# Interface edits in a minibinder designed against chorismate lyase

The starting design was a helical minibinder of 85 residues that rested its second and third helices against chorismate lyase from a Gammaproteobacteria bacterium. All structures and binding outcomes described here were computed, not measured.

Target sequence: MTPNIKTKWHLYKSEQDLVIPSMDSWVRENNSLMKRLVNEKQEIRLEVISEVVCLHNEIELEMLNTEGNLRRIYLTGERPIVFAESFFSNEVIAKFNKFGKLENEPLGKFLFSDPSIMKGETYVAAYELNDQVFQGRKCIYEYDGSKFSVIEVFLFND

Starting design: SREPRLEALAERRRAQLQALAGQLKDPEALELARLLAKSAYAQMREVIEENEDEDIDDVIDRIEEIAASAANEIRQIIRRARRRQ

Co-folded model of the target and the binder:
């Protein structure tokens, strides 16, 4: 099963906005999460849970019932460590076709190599998986004037 | 589990966390604080089950760390709620 969101998304400005304050350094990580996980934890595999074109609500982007590519993955060591969910509307897919079908490619490969991708605001929320609460973040990105979102749920507590 | 003392400790810390959460009047804040207390209890149960061969004092320390962290998380919710009032 995948994590379930338990709160609304709230704008992140500081540790005080977090459900789990000890996770602040992960929430503020602006570089590759995969690279940091490999350096700090262990060897990580990317496992695609689903990648489907569907109608989706992305409230922080003012997108209601909007068609796009919804992609869900795990970053997995000995067990799942991060759950990630990305949504790319047809608008941003028209500008960068790869966002329409990423398959096994890590999204970070594109986020950190393309200077035309700009990071915007970060939101935070609590998630639950197997009776445990985990810190989630949603980062807003913009490519050539079109926005998309990337959610990461940290399935560990530091 | 074959360690009733550890289970009783976990139950006591769960109850203390729930009592701490009970200071909250806002329903959304109260619900989140109660989820954090439940999460801490689940973590305590996991520590007990996964460390059956460990020294009991080391398991106690781990349970206390989990409880202290959850208490801090709940206190931060309380602090935020007081700033709104």
């Amino acid at each position: 099963m995948t994590p379930n969101i338990k709160t609304k998304w709230h704008l992140y400005k500081s540790e005080q906005d977090l459900v789990i304050p000890s996770m602040d350094s992960w929430v503020r990580e602006n570089n590759s999460l995969m690279k940091r996980l490999v350096n700090e934890k262990q060897e990580i595999r990317l496992e695609v849970i689903s990648e489907v074109v569907c109608l989706h609500n992305e409230i922080e982007l003012e997108m209601l019932n909007t068609e796009g590519n919804l992609r869900r993955i795990y970053l997995t060591g000995e067990r799942p460590i991060v759950f990630a969910e990305s949504f790319f509307s047809n608008e941003v897919i028209a500008k960068f076709n790869k966002f329409g079908k990423l398959e096994n490619e890590p999204l970070g490969k594109f986020l950190f190599s393309d200077p035309s991708i700009m990071k915007g605001e970060t939101y935070v929320a609590a998630y639950e998986l197997n009776d445990q609460v985990f810190q989630g973040r949603k980062c807003i990105y913009e490519y050539d004037g079109s926005k998309f979102s990337v959610i990461e749920v940290f399935l560990f507590n530091d | 589990s074959r360690e009733p003392r550890l289970e009783a400790l976990a139950e006591r810390r769960r109850a203390q966390l729930q009592a701490l959460a009970g200071q909250l009047k806002d329903p959304e804040a109260l619900e989140l604080a109660r989820l954090l207390a439940k999460s801490a209890y689940a973590q305590m149960r996991e520590v007990i089950e996964e460390n059956e061969d460990e020294d009991i004092d080391d398991v106690i320390d781990r349970i206390e760390e989990i409880a202290a962290s959850a208490a801090n998380e709940i206190r931060q919710i309380i602090r935020r709620a007081r700033r709104r009032q």

On binder helix 2, Leu32, Leu35 and Leu36 covered target Lys6, Thr7, Val19 and Val133. Binder Lys38 formed a salt bridge with target Asp131, while Ser39 and Glu46 hydrogen-bonded to the target's Val133 backbone and Gln132, respectively. On helix 3, Glu73 and Gln76 met target Ile20 and Pro21, and Arg80 hydrogen-bonded to the target backbone at Gln16 and Leu18.

Each mutant was made by editing the best binder so far, termed the parent.

## 1. Leu32Phe

After Leu32Phe, the binder was predicted to hold the target far more loosely than the parent did. Leu32 on helix 2 had rested against target Thr7 and Val19, and the mutant could not be placed reliably. The larger, rigid ring may have fitted this patch poorly. The edit was discarded.

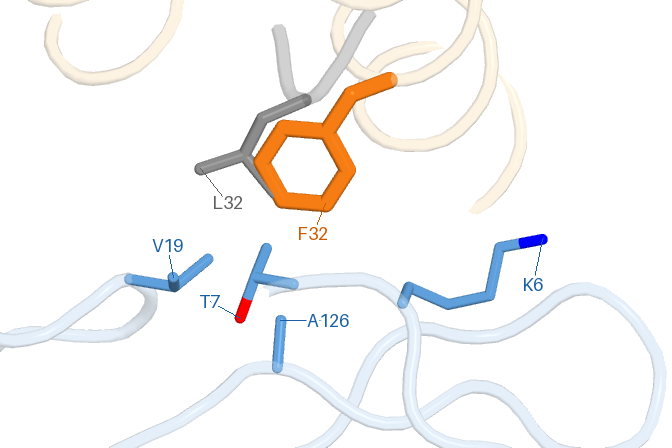
Leu32Phe near target Lys6, Thr7, Val19 and Ala126, with the old side chain in gray, the new one in orange and target residues in blue. Only one of the repeated predictions is pictured each time, with dashes for its possible hydrogen bonds; only those that persist from model to model count as bonds in the text.

## 2. Glu73Val

Were Glu73Val adopted, the target would be held far more weakly, according to the prediction. Valine at this helix 3 site touched target Val19 and Pro21 instead of Ile20, while binder Ala42, Gln43 and Gln76 lost contacts. The new hydrophobic packing apparently did not compensate, and the parent was kept.

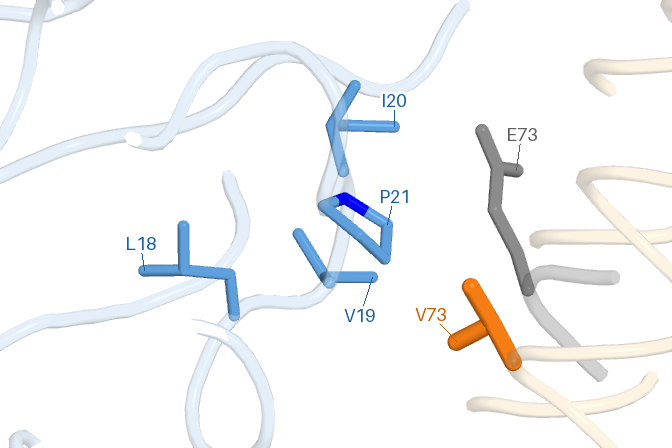
Glu73Val beside target Leu18, Val19, Ile20 and Pro21.

## 3. Lys38Arg

In the computation, Lys38Arg appeared to hurt binding severely. Arginine retained the positive charge on helix 2 but only grazed target Asp131, with which lysine had formed a salt bridge. Binder Leu36 and Glu73 also parted from target Val19 and Ile20, respectively. The broader guanidinium group may have disturbed the fit, and lysine was retained.

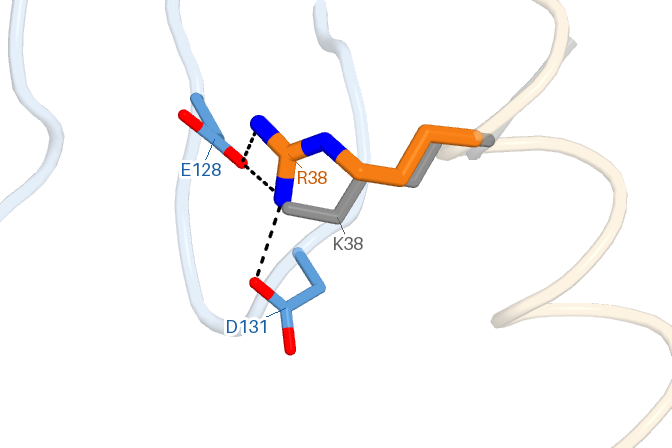
Lys38Arg with target Glu128 and Asp131.

## 4. Glu73Lys

Engineered into the parent, Glu73Lys tightened predicted binding. The charge reversal moved this residue's contact from target Ile20 to Pro21, and the binder shifted. Binder Glu28, Glu31 and Leu32 gained contacts with target His10, Thr7 and Leu18, respectively, whereas Leu36 left target Val19 and Lys38 lost its bridge to target Asp131. The benefit may therefore have come from reseating the whole interface. This mutant became the parent.

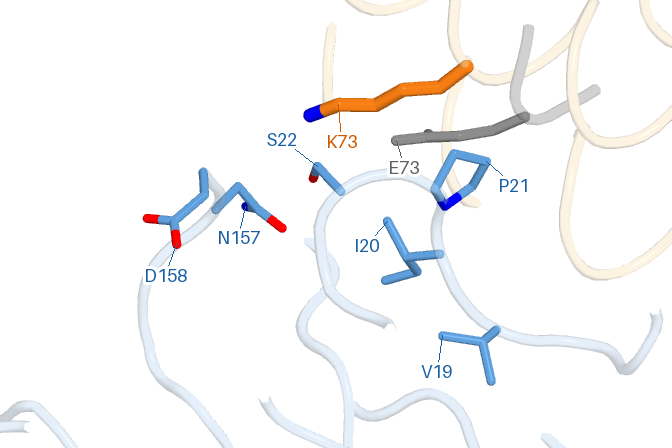
Glu73Lys among target Ile20, Pro21, Ser22, Asn157 and Asp158.

## 5. Leu36Glu and Ala42Glu

After Leu36Glu and Ala42Glu, the modelled hold on the target was far looser, and no dependable arrangement emerged. On helix 2, Leu36 had contacted target Ile20 and Val133, and Ala42 had adjoined target Asp131. Either burying a carboxylate among hydrophobic groups or placing one beside an aspartate could have been costly. Both edits were dropped.

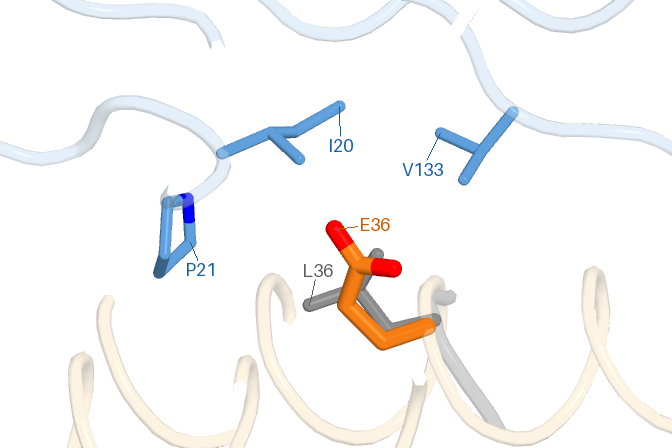
Leu36Glu laid onto the parent's pose, with target Ile20, Pro21 and Val133.

## 6. Ser69Arg

With Ser69Arg adopted, the target would be expected to be held about equally tightly. Ser69 on helix 3 had no persistent partner, and arginine only brushed the target's terminal Asn157 and Asp158. Binder Arg80 meanwhile lost its contact with target Pro21. Such a glancing approach to acidic groups seemed to add little, and the parent stood.

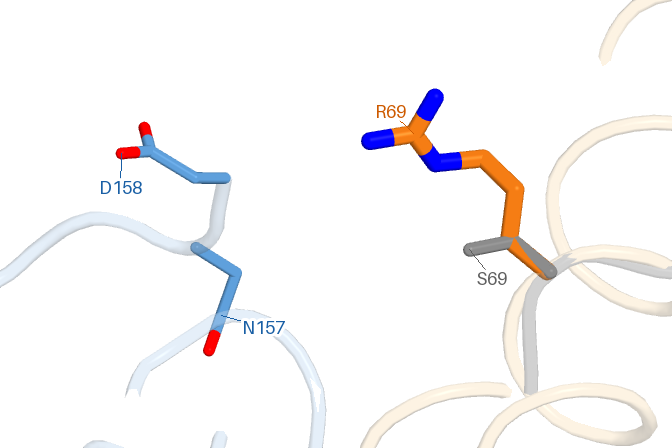
Ser69Arg near target Asn157 and Asp158.

## 7. Leu36Tyr and Arg80Ile

Leu36Tyr with Arg80Ile appeared highly damaging to predicted binding, leaving the binder's placement uncertain. Tyrosine may have crowded the site at target Ile20 and Val133. Isoleucine could reproduce neither the hydrogen bond from Arg80 to the target's Val19 backbone nor its salt bridge with target Asp24. The two effects were not separated, and neither edit was kept.

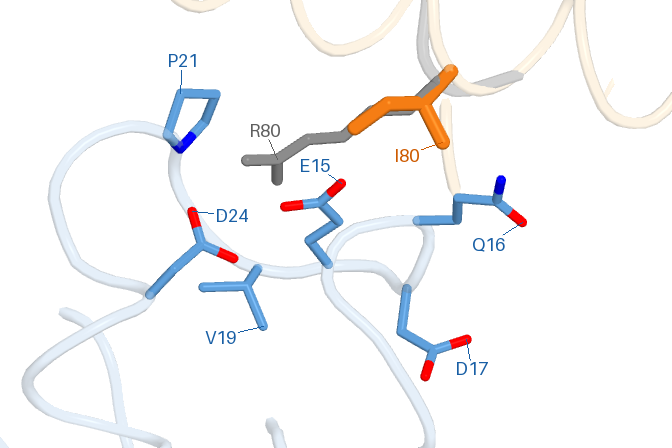
Arg80Ile superimposed on the parent's pose, with target Gln16, Val19, Pro21 and Asp24.

## 8. Leu32Phe

Introduced into the Lys73 parent, Leu32Phe greatly loosened computed binding. The ring kept leucine's contacts with target Leu18 and Val19 and added target Thr7. However, binder Glu28, Glu31 and Leu36 lost touch with target His10, Thr7 and Ile20, respectively. This suggested that extra bulk displaced neighbors along helix 2, and the edit was again discarded.

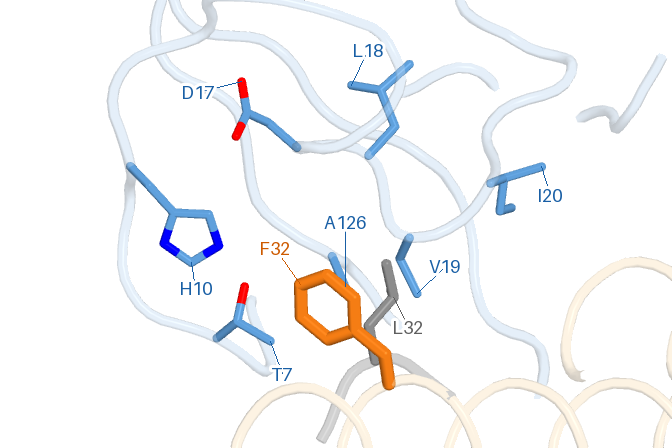
Leu32Phe amid target Thr7, His10, Leu18, Val19 and Ile20.

## 9. Leu32Asn and Glu46Leu

After Leu32Asn and Glu46Leu, the binder was predicted to grip far more loosely and had no well-defined position on the target. Asparagine put a polar amide where leucine had met target Leu18 and Val19. Farther along helix 2, Leu46 could not hydrogen-bond to target Gln132 as glutamate had. Either mismatch might have sufficed, and the parent was retained.

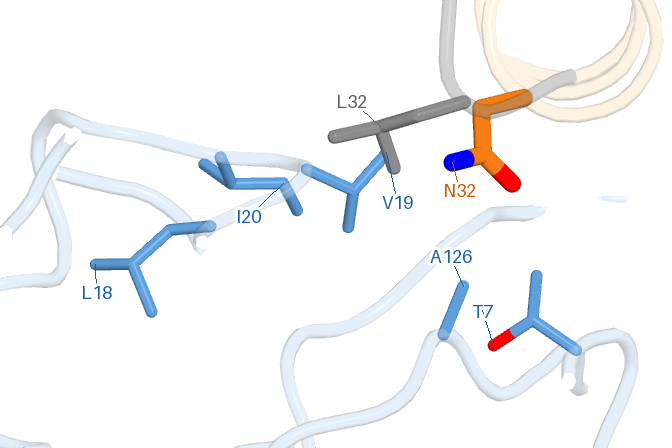
Leu32Asn with target Thr7, Leu18, Val19, Ile20 and Ala126.

## 10. Glu28Pro and Glu31Ile

Were Glu28Pro and Glu31Ile adopted, the predicted hold would be far weaker. The glutamates had touched target His10 and Thr7, but neither replacement kept a steady contact. The binder shifted, with Leu32 trading target Leu18 for Thr7 and Leu36 trading target Ile20 for Val19, much as in the starting design. The beginning of helix 2 thus seemed to support the newer seating. The pair was rejected.

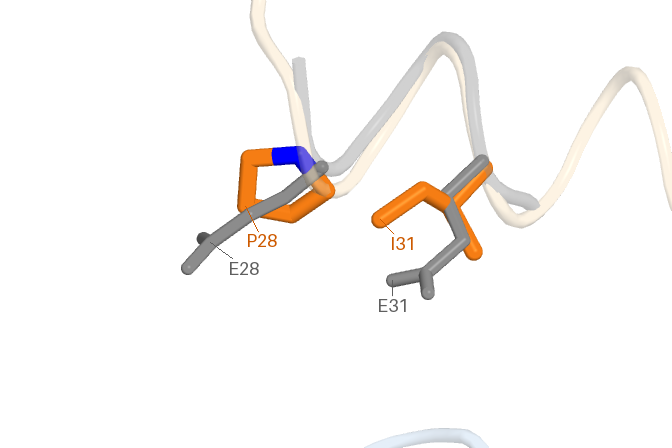
Glu28Pro and Glu31Ile, with the parent laid onto the mutant's pose and no target residue near enough to be drawn.

## 11. Leu35Val and Arg83Ala

As modelled, Leu35Val with Arg83Ala seemed to hurt binding greatly. The shorter valine kept target Val133 but exchanged target Lys6 for Glu128. Binder Leu36 lost target Ile20, and Lys38 lost the salt bridge it had made with target Glu128 in this parent. Position 83 on helix 3 had no lasting contact before or after, which pointed to Leu35Val without isolating it. Neither edit was carried forward.

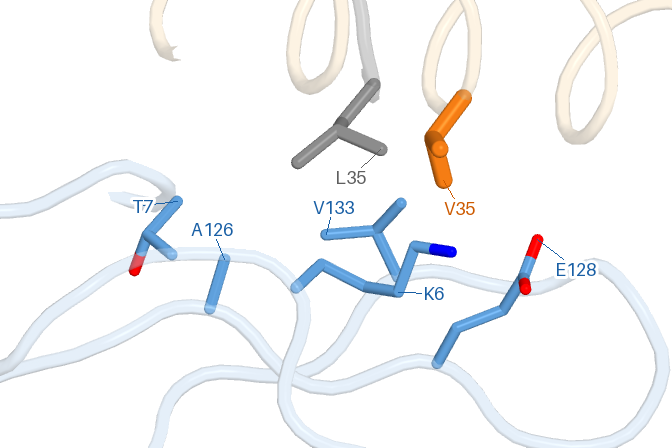
Leu35Val beside target Lys6, Thr7, Ala126, Glu128 and Val133.

## 12. Lys73Asp and Arg80Tyr

Built into the parent together, Lys73Asp and Arg80Tyr strengthened predicted binding. Asp73 stayed against target Pro21 and added hydrogen bonds to the backbone and side chain of target Ser22, a role well suited to a short carboxylate. Tyr80 lay against target Glu15 and Gln16, giving up arginine's interactions with target Val19, Pro21 and Asp24. The new hydrogen bonds were a plausible source of the gain, but neither helix 3 edit was tested alone. The double mutant became the parent.

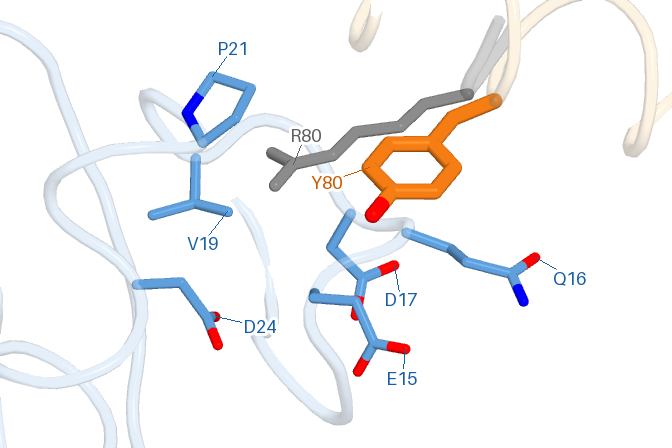
Arg80Tyr with target Glu15, Gln16, Val19, Pro21 and Asp24.

## 13. Glu28Asp

After Glu28Asp, the binder was computed to hold the target about as tightly as the parent did. The shorter acid still reached target His10 and Leu18. Binder Leu32 gained target Val19, and Arg84 swapped a hydrogen bond to the target's Gln16 backbone for a salt bridge with target Asp17. These changes apparently balanced out, and Glu28 was kept.

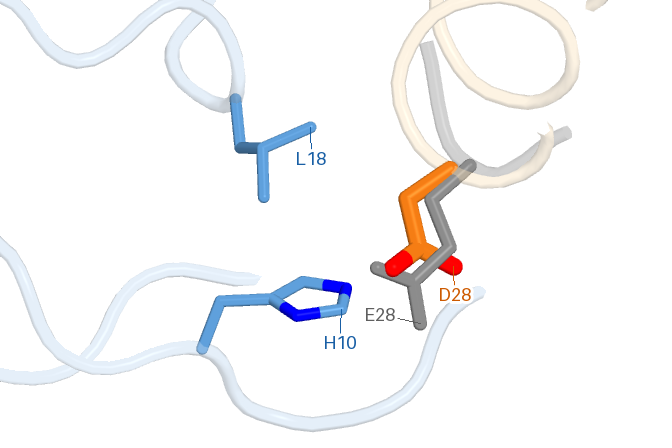
Glu28Asp next to target His10 and Leu18.

## 14. Leu35Thr and Glu46Asp

Adopting Leu35Thr and Glu46Asp would, by prediction, leave the target more weakly held. Thr35 still touched target Lys6 and Val133, and Asp46 still hydrogen-bonded to target Gln132. Elsewhere, binder Glu31 lost target Thr7, and Lys38 lost its bridge to target Glu128. Reaching the same partners with shorter side chains may have compromised the rest of helix 2. The parent was unchanged.

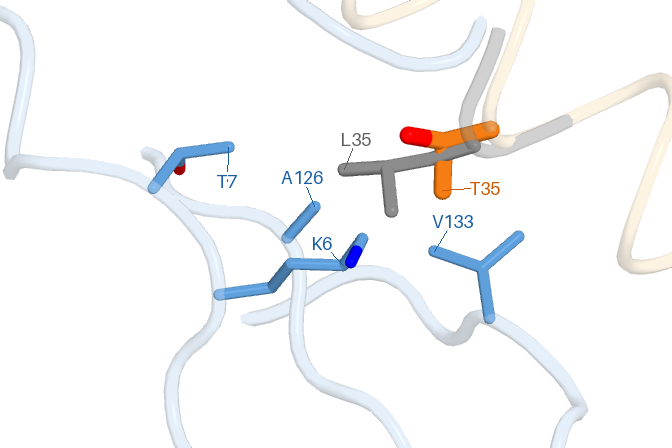
Leu35Thr near target Lys6, Thr7, Ala126 and Val133.

## 15. Lys38Met

Lys38Met appeared roughly neutral for predicted binding. The uncharged methionine gave up the salt bridge with target Glu128 and made only marginal contact with target Asp131. That bridge therefore seemed dispensable here, so its loss in earlier mutants need not have caused their decline. The edit was not adopted.

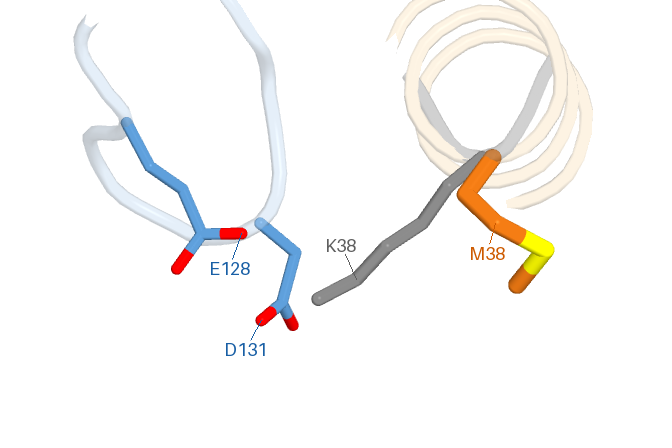
Lys38Met alongside target Glu128 and Asp131.

## 16. Asp73Trp

Placed in the parent, Asp73Trp sharply loosened modelled binding, and no trustworthy complex was obtained. The edit removed the carboxylate that had hydrogen-bonded to target Ser22, and the bulky indole probably fitted poorly beside target Pro21. As with valine, a largely nonpolar residue was disfavored here. Aspartate was retained.

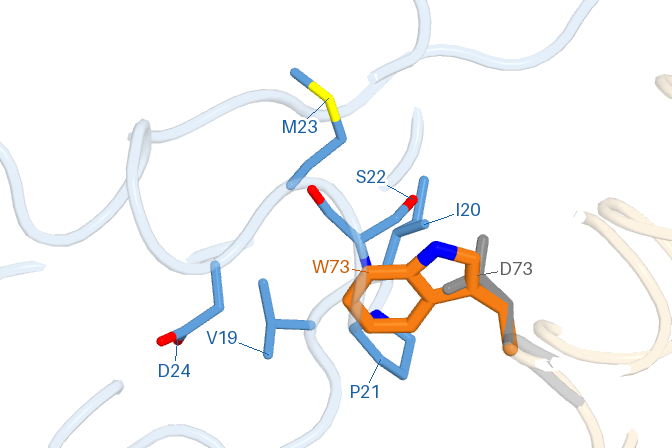
Asp73Trp overlaid on the parent's pose, with target Val19 through Asp24.

## 17. Glu28Gln

After Glu28Gln, the predicted hold was about as tight as the parent's. The neutral amide preserved the contacts with target His10 and Leu18. Together with the aspartate mutant, this suggested that position 28 required neither a negative charge nor an exact length. The parent was kept.

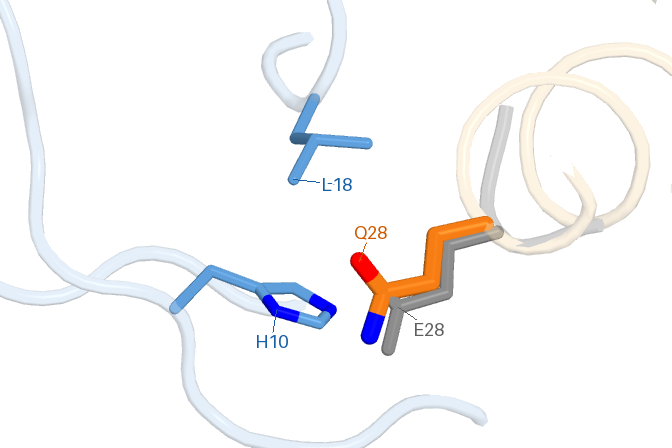
Glu28Gln with target His10 and Leu18.

## 18. Gln43Arg

Were Gln43Arg adopted, the target would be held about equally tightly in the model. Arginine on helix 2 maintained glutamine's contact with target Gln132 and extended to target Asn157. As with Ser69Arg, reaching toward the target's C terminus brought no evident benefit, and the edit was left out.

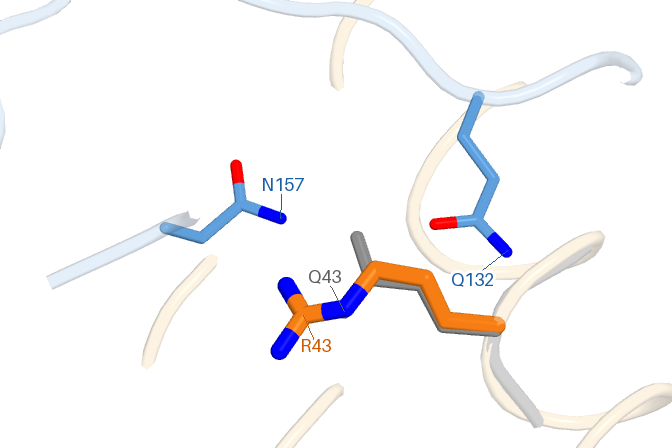
Gln43Arg beside target Gln132 and Asn157.

## Final design and the target's preferences

The best design was mutant 12, which differed from the start by Glu73Asp and Arg80Tyr. Its predicted binding was far better than that of the starting design, and its interface was modelled with confidence.

Final design: SREPRLEALAERRRAQLQALAGQLKDPEALELARLLAKSAYAQMREVIEENEDEDIDDVIDRIEEIAASAANDIRQIIRYARRRQ

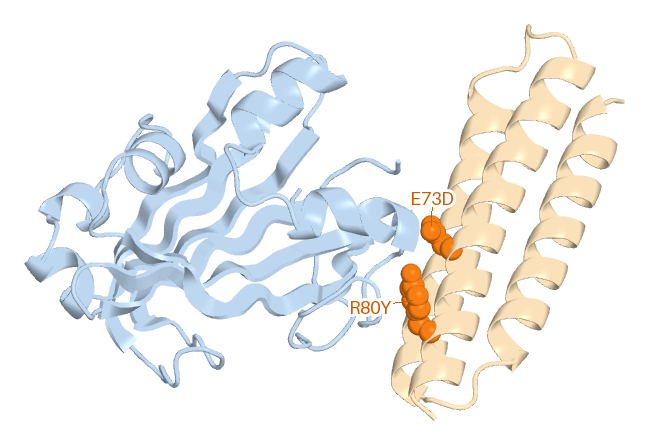
The final complex, with the target in pale blue, the binder in pale orange and side chains that differ from the start as orange spheres.

On binder helix 2, the predictions favored leucines at positions 32, 35 and 36, facing target Leu18, Lys6, Val133 and Ile20. Mutants with aromatic, shorter or polar residues there all fared worse, although only Leu32Phe was tested singly. Polar residues flanked this patch. Binder Glu28 and Glu31 met target His10 and Thr7, while Ser39, which was never varied, and Glu46 hydrogen-bonded to the target's Val133 backbone and Gln132. Binder position 28 tolerated aspartate or glutamine, 38 methionine, and 43 arginine.

On helix 3, the predictions favored a polar residue at 73, with the best result from aspartate bonded to target Ser22 and paired with Tyr80 against target Glu15 and Gln16. They argued against valine or tryptophan at 73, arginine at 38 in the starting pose, and the paired replacement of Glu28 and Glu31 with nonpolar residues. Overall, they favored preserving the aliphatic patch and placing hydrogen-bonding groups around it over adding bulk or peripheral charge.